# Minibinder design against a ribonuclease P protein

The binder covers a surface where a helix of the target lies against its β-sheet, forming a hydrophobic patch bordered by exposed strand edges and basic side chains. The target is the ribonuclease P protein component from a candidate division KSB1 bacterium. All structures and binding effects described here are inferred by computation, not observed in experiments.

Target sequence: MTNEARRRHGLPKAEILRGTKRFQELFETGRHQRGQLVDMVWMKAGRRQVAFATSRRVKRAVQRNAIKRRLREAYRLEQHAFAAGAAIIFIGHARILEADFEAVRAGMRKLARVLSAAGN

Starting binder, 68 residues: MKISDKDLKILEKAMNESFDAFFGGEFKTGKELFKKFKKEFPEISEKELEKYFKKHFKAYIDKNFDID

Folding the sequences together gives this model.
Amino acid sequence: MTNEARRRHGLPKAEILRGTKRFQELFETGRHQRGQLVDMVWMKAGRRQVAFATSRRVKRAVQRNAIKRRLREAYRLEQHAFAAGAAIIFIGHARILEADFEAVRAGMRKLARVLSAAGN
Amino acid sequence: MKISDKDLKILEKAMNESFDAFFGGEFKTGKELFKKFKKEFPEISEKELEKYFKKHFKAYIDKNFDID
Repeated sequence: MTNEARRRHGLPKAEILRGTKRFQELFETGRHQRGQLVDMVWMKAGRRQVAFATSRRVKRAVQRNAIKRRLREAYRLEQHAFAAGAAIIFIGHARILEADFEAVRAGMRKLARVLSAAGN
Repeated sequence: MKISDKDLKILEKAMNESFDAFFGGEFKTGKELFKKFKKEFPEISEKELEKYFKKHFKAYIDKNFDID
């Protein structure tokens, strides 16, 4: 049941960051951290909530969707490294399309360490 | 207080350049960026500047990012 619920939706519905005003608040007041393949913008929140984004400079929707899919997969596998109580937008670089998936995962783990060091 | 069309265009150009720099890693928070604009445009009230900052930042995000 627990594993089925997590896998059926990819992420629990409560952990999906949603709403135009939430995104605007996060981008305006949040902290920005660059990575080689993945950036994050994050702020404290009552529970962990995440969203996945990429630049529209990546012109093809198929490529943008592939970048976002790789971000979601890497986050799902690395999610337990992230501290609770943060709202996070992950922004994927176009280079993810050419990167080894393990490099994307390593990028996620590095961001998790930054968040843990800053969030307390 | 209303901003002239000329001054608004100058502000929007400066905001676009600074938002590019922000997402390029030059600034760590949107608050730092807003403080920069407060200093650069002292003739605009903080309330009106905040209003334009939020509106233009939203437009920039919508134009430049594809978010799930």

At the start, binder F23, F57 and I61 gather around target F27, while binder F65 and I67 rest on target I91, F23 and A53. The binder's C-terminal stretch pairs with the target backbone at F52, T54 and R56. Each round mutates the best design so far, and only improvements are carried forward.

Round 1. K54L is predicted to leave binding about the same. Lysine lies against target E28 and makes a backbone hydrogen bond to target Q24, whereas leucine simply rests on Q24, as binder L57's predecessor F57 now does too. The added packing may offset the lost bond. K54 stays.

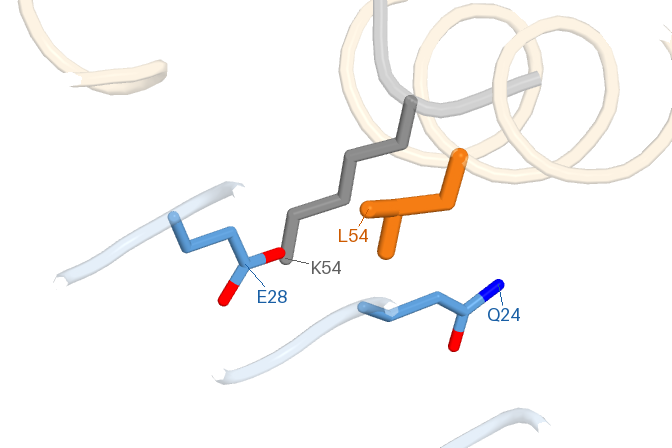
K54L beside target Q24 and E28, with the old side chain in gray, the new one in orange and target residues in blue. Here and below, any dashes link polar atoms that lie close in one sampled model; only those that persist from model to model count as bonds in the text.

Round 2. K58Q is predicted to be tolerated, without benefit. Both side chains lean on target T20, suggesting that this contact does not need a positive charge. The mutation is not kept.

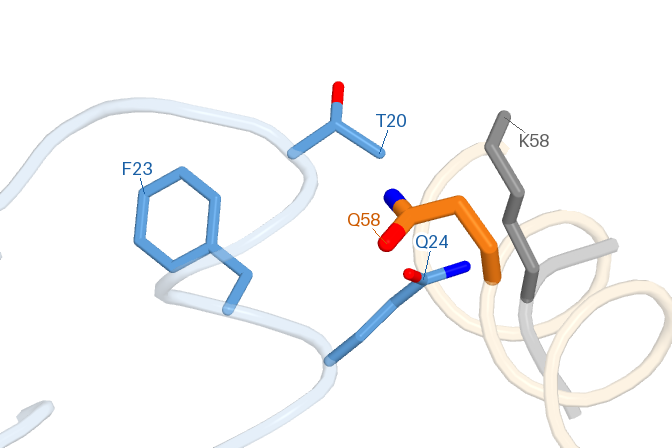
K58Q with target T20, F23 and Q24.

Round 3. With G24E and K31R, the modelled interaction is essentially unchanged. Glycine's backbone hydrogen bond to target R34 gives way to a glancing contact, with no salt bridge from the glutamate. Arginine at binder position 31 only brushes target E28, as lysine does. Neither mutation is retained.

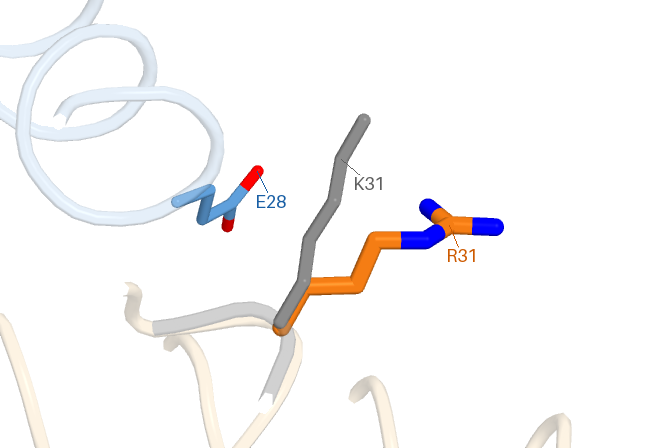
K31R near target E28.

Round 4. T29S and F57L together are predicted to improve binding. Serine gives up threonine's packing against target R31 and only grazes target G30. Leucine keeps phenylalanine's contact with target F27 and adds target E28, so it may fit this helix better, although the round cannot separate the two mutations. Both are carried forward.

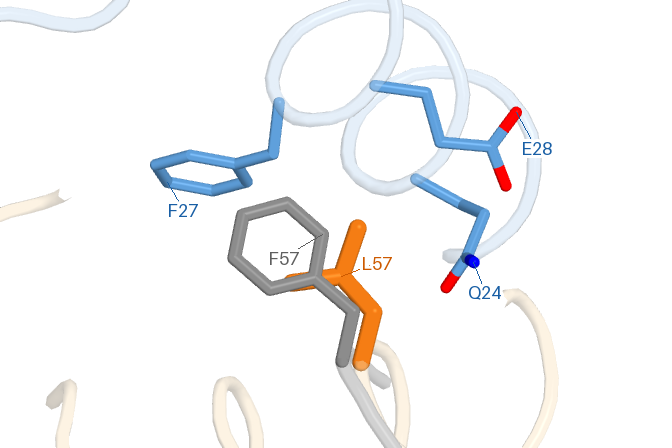
F57L with target Q24, F27 and E28.

Round 5. F23M makes no appreciable difference to predicted binding. Methionine covers target F27 as the ring does, so a flexible hydrophobic chain seems an adequate substitute. Elsewhere, binder F65 reaches target F27, while binder D20 loses its salt bridge to target R57 and binder K58 leaves target T20. The binder keeps F23.

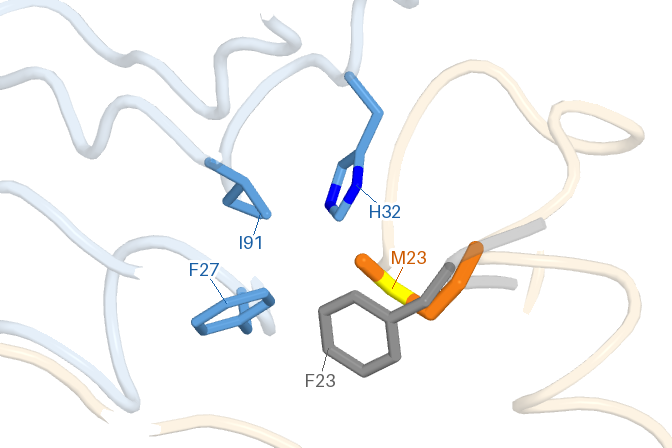
Binder F23M with target F27, H32 and I91.

Round 6. With D68N, the design is predicted to bind more tightly. Asparagine preserves aspartate's backbone pairing with target F52 and adds hydrogen bonds to the backbones of target L17 and F52. It also sits against target A51, and its backbone bonds to target K68. An amide can donate hydrogen bonds where a carboxylate cannot, which plausibly outweighs the loss of the binder's D20 and K58 contacts with target R57 and T20. N68 is kept.

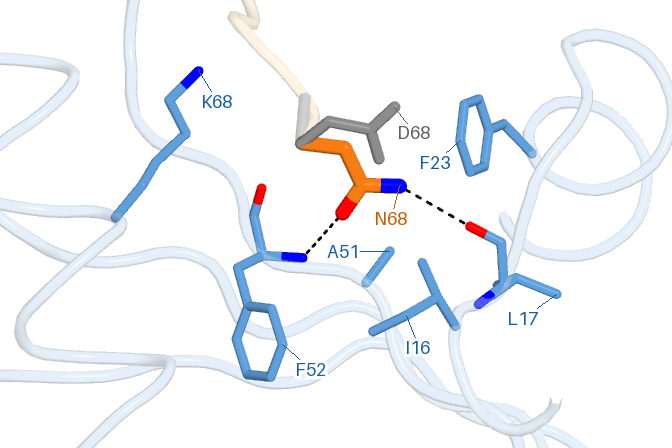
D68N among target I16, L17, F23, A51, F52 and K68.

Round 7. G30T and N64A are predicted to impair binding. Alanine preserves the backbone pairing with target R56, while threonine replaces glycine's backbone bond to target E28 with one from its side chain. Binder K28 and K31 lose their backbone bonds to target H32 and E28, and binder K54 loses a salt bridge to E28. Threonine may distort the region around position 30, but its effect is not isolated. Both mutations are dropped.

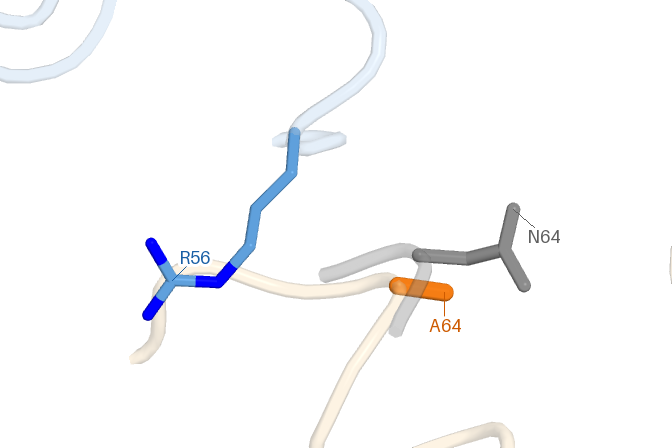
N64A beside target R56.

Round 8. F22L is predicted to be advantageous. In the best design so far, phenylalanine only skims target F27 and H32. Leucine settles against H32, and binder I67 gains contact with target F27, so the smaller side chain may let the surfaces seat more closely. L22 is carried forward.

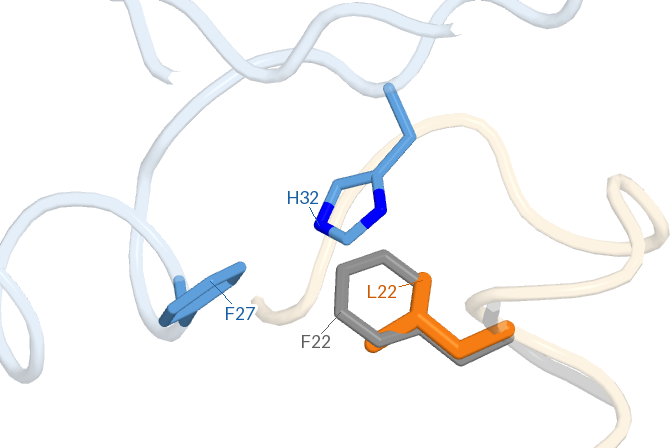
F22L with target F27 and H32.

Round 9. H56T and F65L leave predicted binding much as it is. Binder position 56 has no lasting target contact with either residue. At position 65, leucine keeps the backbone bond to target R56 and trades packing on target I91 for target F27, apparently an even hydrophobic exchange. Neither is adopted.

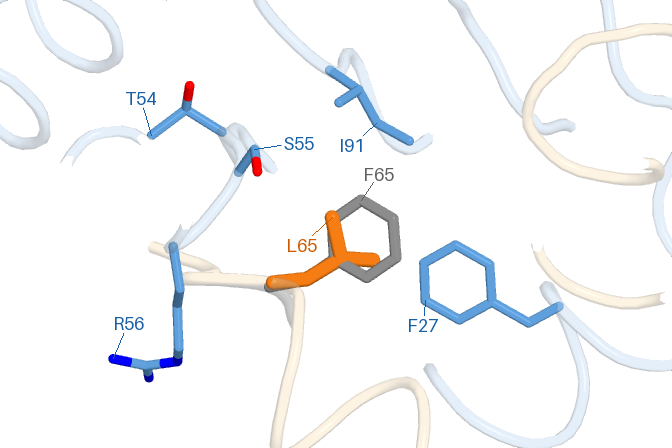
F65L with target F27, T54, S55, R56 and I91.

Round 10. E50L is predicted to be neutral. Neither glutamate nor leucine engages the target consistently, which probably explains why removing the charge matters so little. E50 remains.

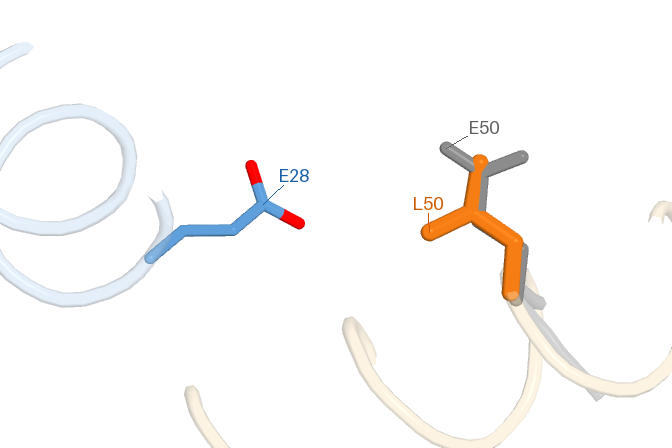
E50L with target E28.

Round 11. With L22I, the modelled interaction gets much weaker. Both isomers lie against target H32, while target F27 loses binder I67 and gains binder F65. These small shifts do not explain so large a drop, though β-branched isoleucine may sit less comfortably in the binder's first helix. Leucine stays.

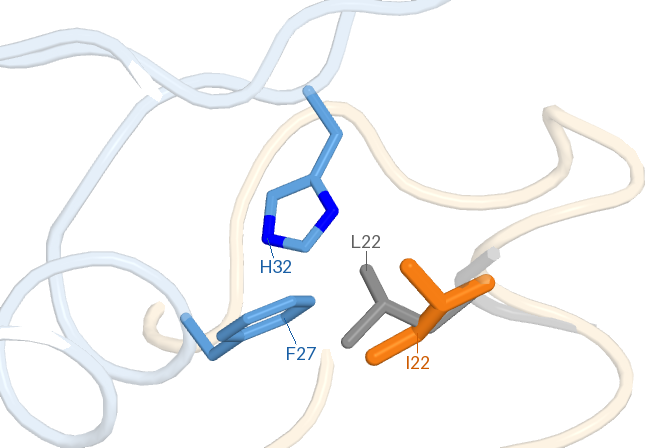
L22I with target F27 and H32.

Round 12. K54Y and I67W are predicted to be highly damaging. Tyrosine rests on target E28 but lacks lysine's salt bridge to it and the backbone bond to target Q24. Tryptophan keeps isoleucine's contacts with target F23 and A53 but not F27, and neighbouring binder N68 loses its bonds to target L17 and K68. The bulky ring may displace the binder's tail, although either mutation could contribute. Both are discarded.

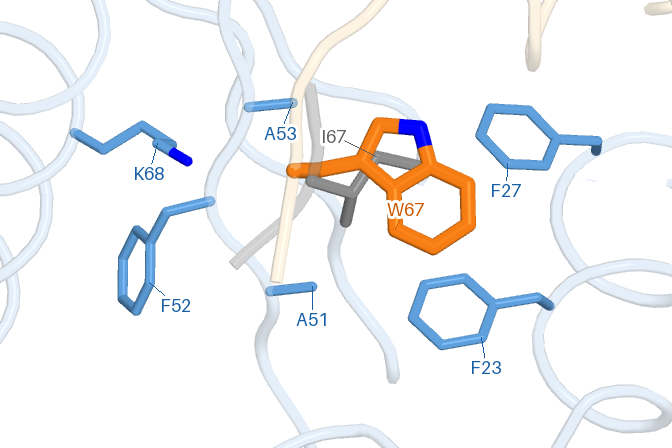
I67W among target F23, F27, A51, F52, A53 and K68.

Round 13. With L22F and L57F, the design is predicted to bind far more weakly. Binder F22 touches target F27 and V41 as well as H32, and binder F57 holds target F27 while exchanging E28 for Q24. Yet binder F23, K54 and I67 lose their interactions with target H32, E28 and F27, respectively, perhaps through crowding. Round 8 already favors leucine at position 22, and the larger effect here hints that position 57 matters too. Both leucines remain.

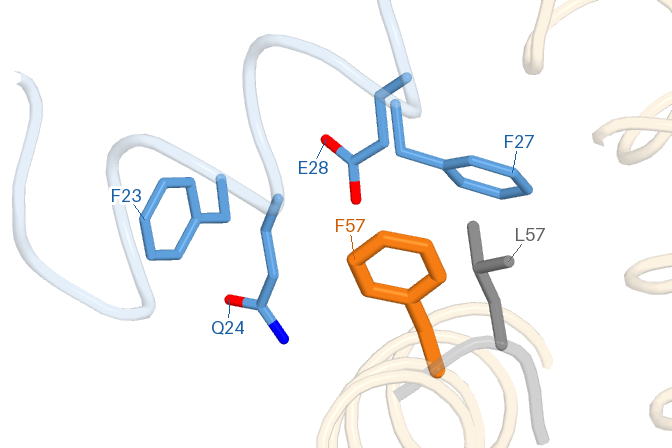
L57F with target F23, Q24, F27 and E28.

Round 14. K38M and K54R are predicted to be tolerated, with no gain. Binder position 38 makes no persistent target contact before or after. Arginine reproduces lysine's backbone bond to target Q24 and salt bridge to target E28, adding some packing on the latter, as suits a swap that conserves charge. Both lysines stay.

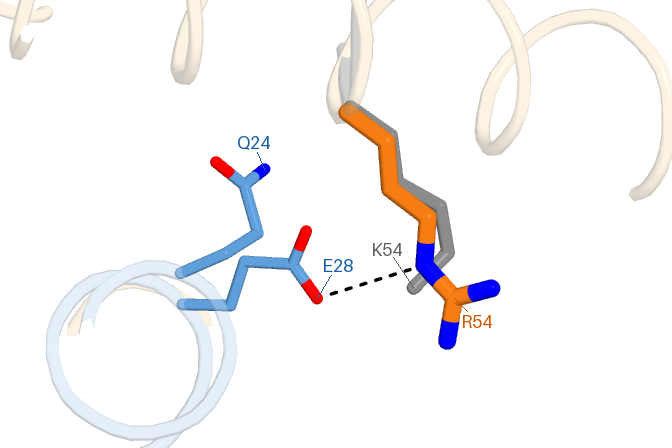
K54R beside target Q24 and E28.

Round 15. F65E is predicted to impair binding severely. Phenylalanine covers target I91 and bonds through its backbone to target R56, whereas glutamate holds no stable contact. The wider interface rearranges: among other changes, binder D20 gains a salt bridge to target R56, and binder F23 and G24 lose target H32 and R34. A charge is probably too costly to bury at this hydrophobic spot. The mutation is rejected.

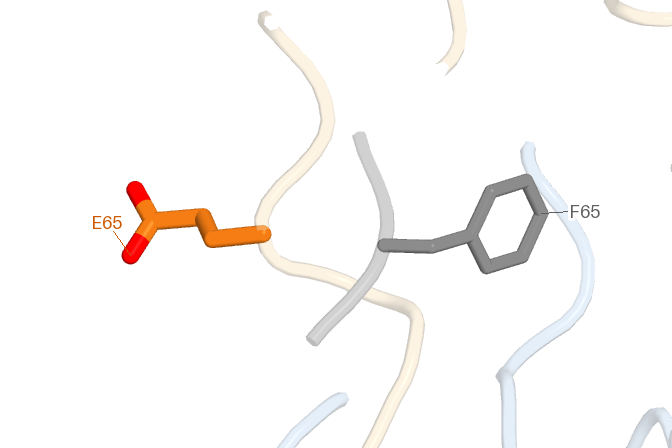
F65E with the old binder laid onto the new pose, where no target residue is near enough to draw.

Round 16. With F23S in the binder, the modelled interaction gets weaker. Phenylalanine spans target F27, H32 and I91, but serine merely grazes target H32, R34 and D39, and binder G24 loses its bond to R34. Since methionine is tolerated here, the likely cause is lost hydrophobic bulk rather than lost aromaticity. Phenylalanine is retained.

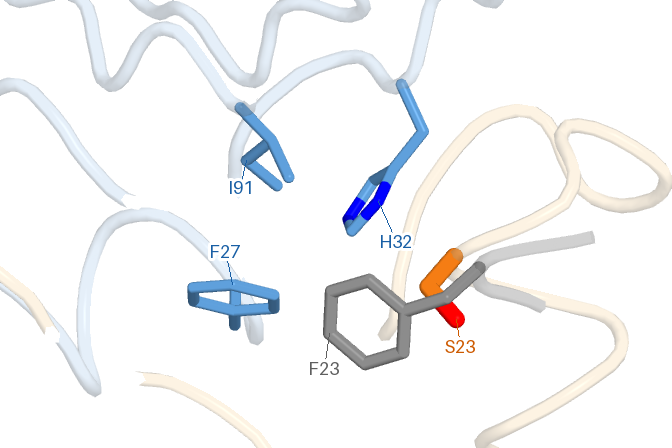
Binder F23S with target F27, H32 and I91.

Round 17. I67N is predicted to be very damaging. Of isoleucine's contacts with target F23, F27 and A53, asparagine keeps only A53. Binder N68 also loses both hydrogen bonds to target F52, and binder K54 its salt bridge to target E28. Isoleucine appears to anchor the tail against the two rings in a way a polar amide cannot, and it stays.

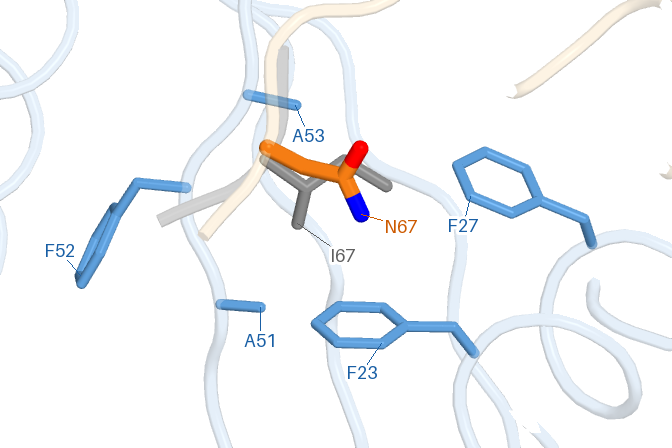
I67N among target F23, F27, A51, F52 and A53.

The best design overall comes from round 8 and carries F22L, T29S, F57L and D68N. It is predicted to bind far more tightly than the starting binder, and its interface is modelled with confidence.

Final sequence: MKISDKDLKILEKAMNESFDALFGGEFKSGKELFKKFKKEFPEISEKELEKYFKKHLKAYIDKNFDIN

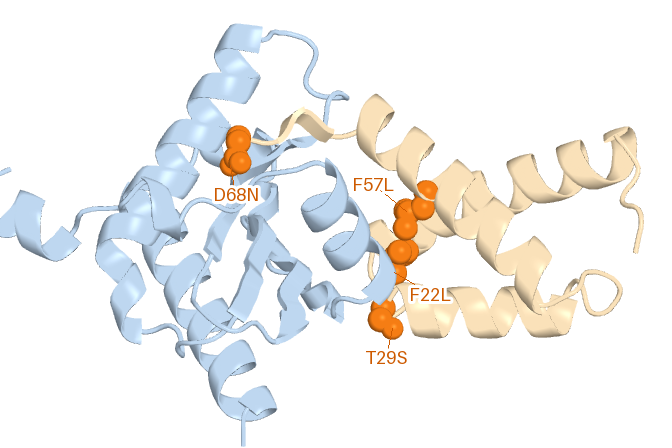
The final complex, with the target in pale blue, the binder in pale orange and side chains that differ from the start as orange spheres.

The predictions favor a closely fitted hydrophobic cluster over target F23, F27, H32 and I91, supplied by binder positions 22, 23, 57, 61, 65 and 67. Leucine is preferred at 22 and probably at 57, and isoleucine at 67. Binder position 23 accepts phenylalanine or methionine, and 65 accepts phenylalanine or leucine.

Around that cluster, the favored design pairs its backbone with target E28, H32, F52, T54 and R56. Asparagine at binder position 68 adds hydrogen bonds to the target backbone, and binder D66 meets target R64 and K68. Lysine or arginine at binder position 54 complements target E28, though leucine is tolerated there in the starting design. The predictions argue against polar or charged replacements at binder positions 23, 65 and 67, and against isoleucine or phenylalanine at 22. The pairs G30T with N64A and K54Y with I67W are also disfavored, although the share of each mutation is unresolved.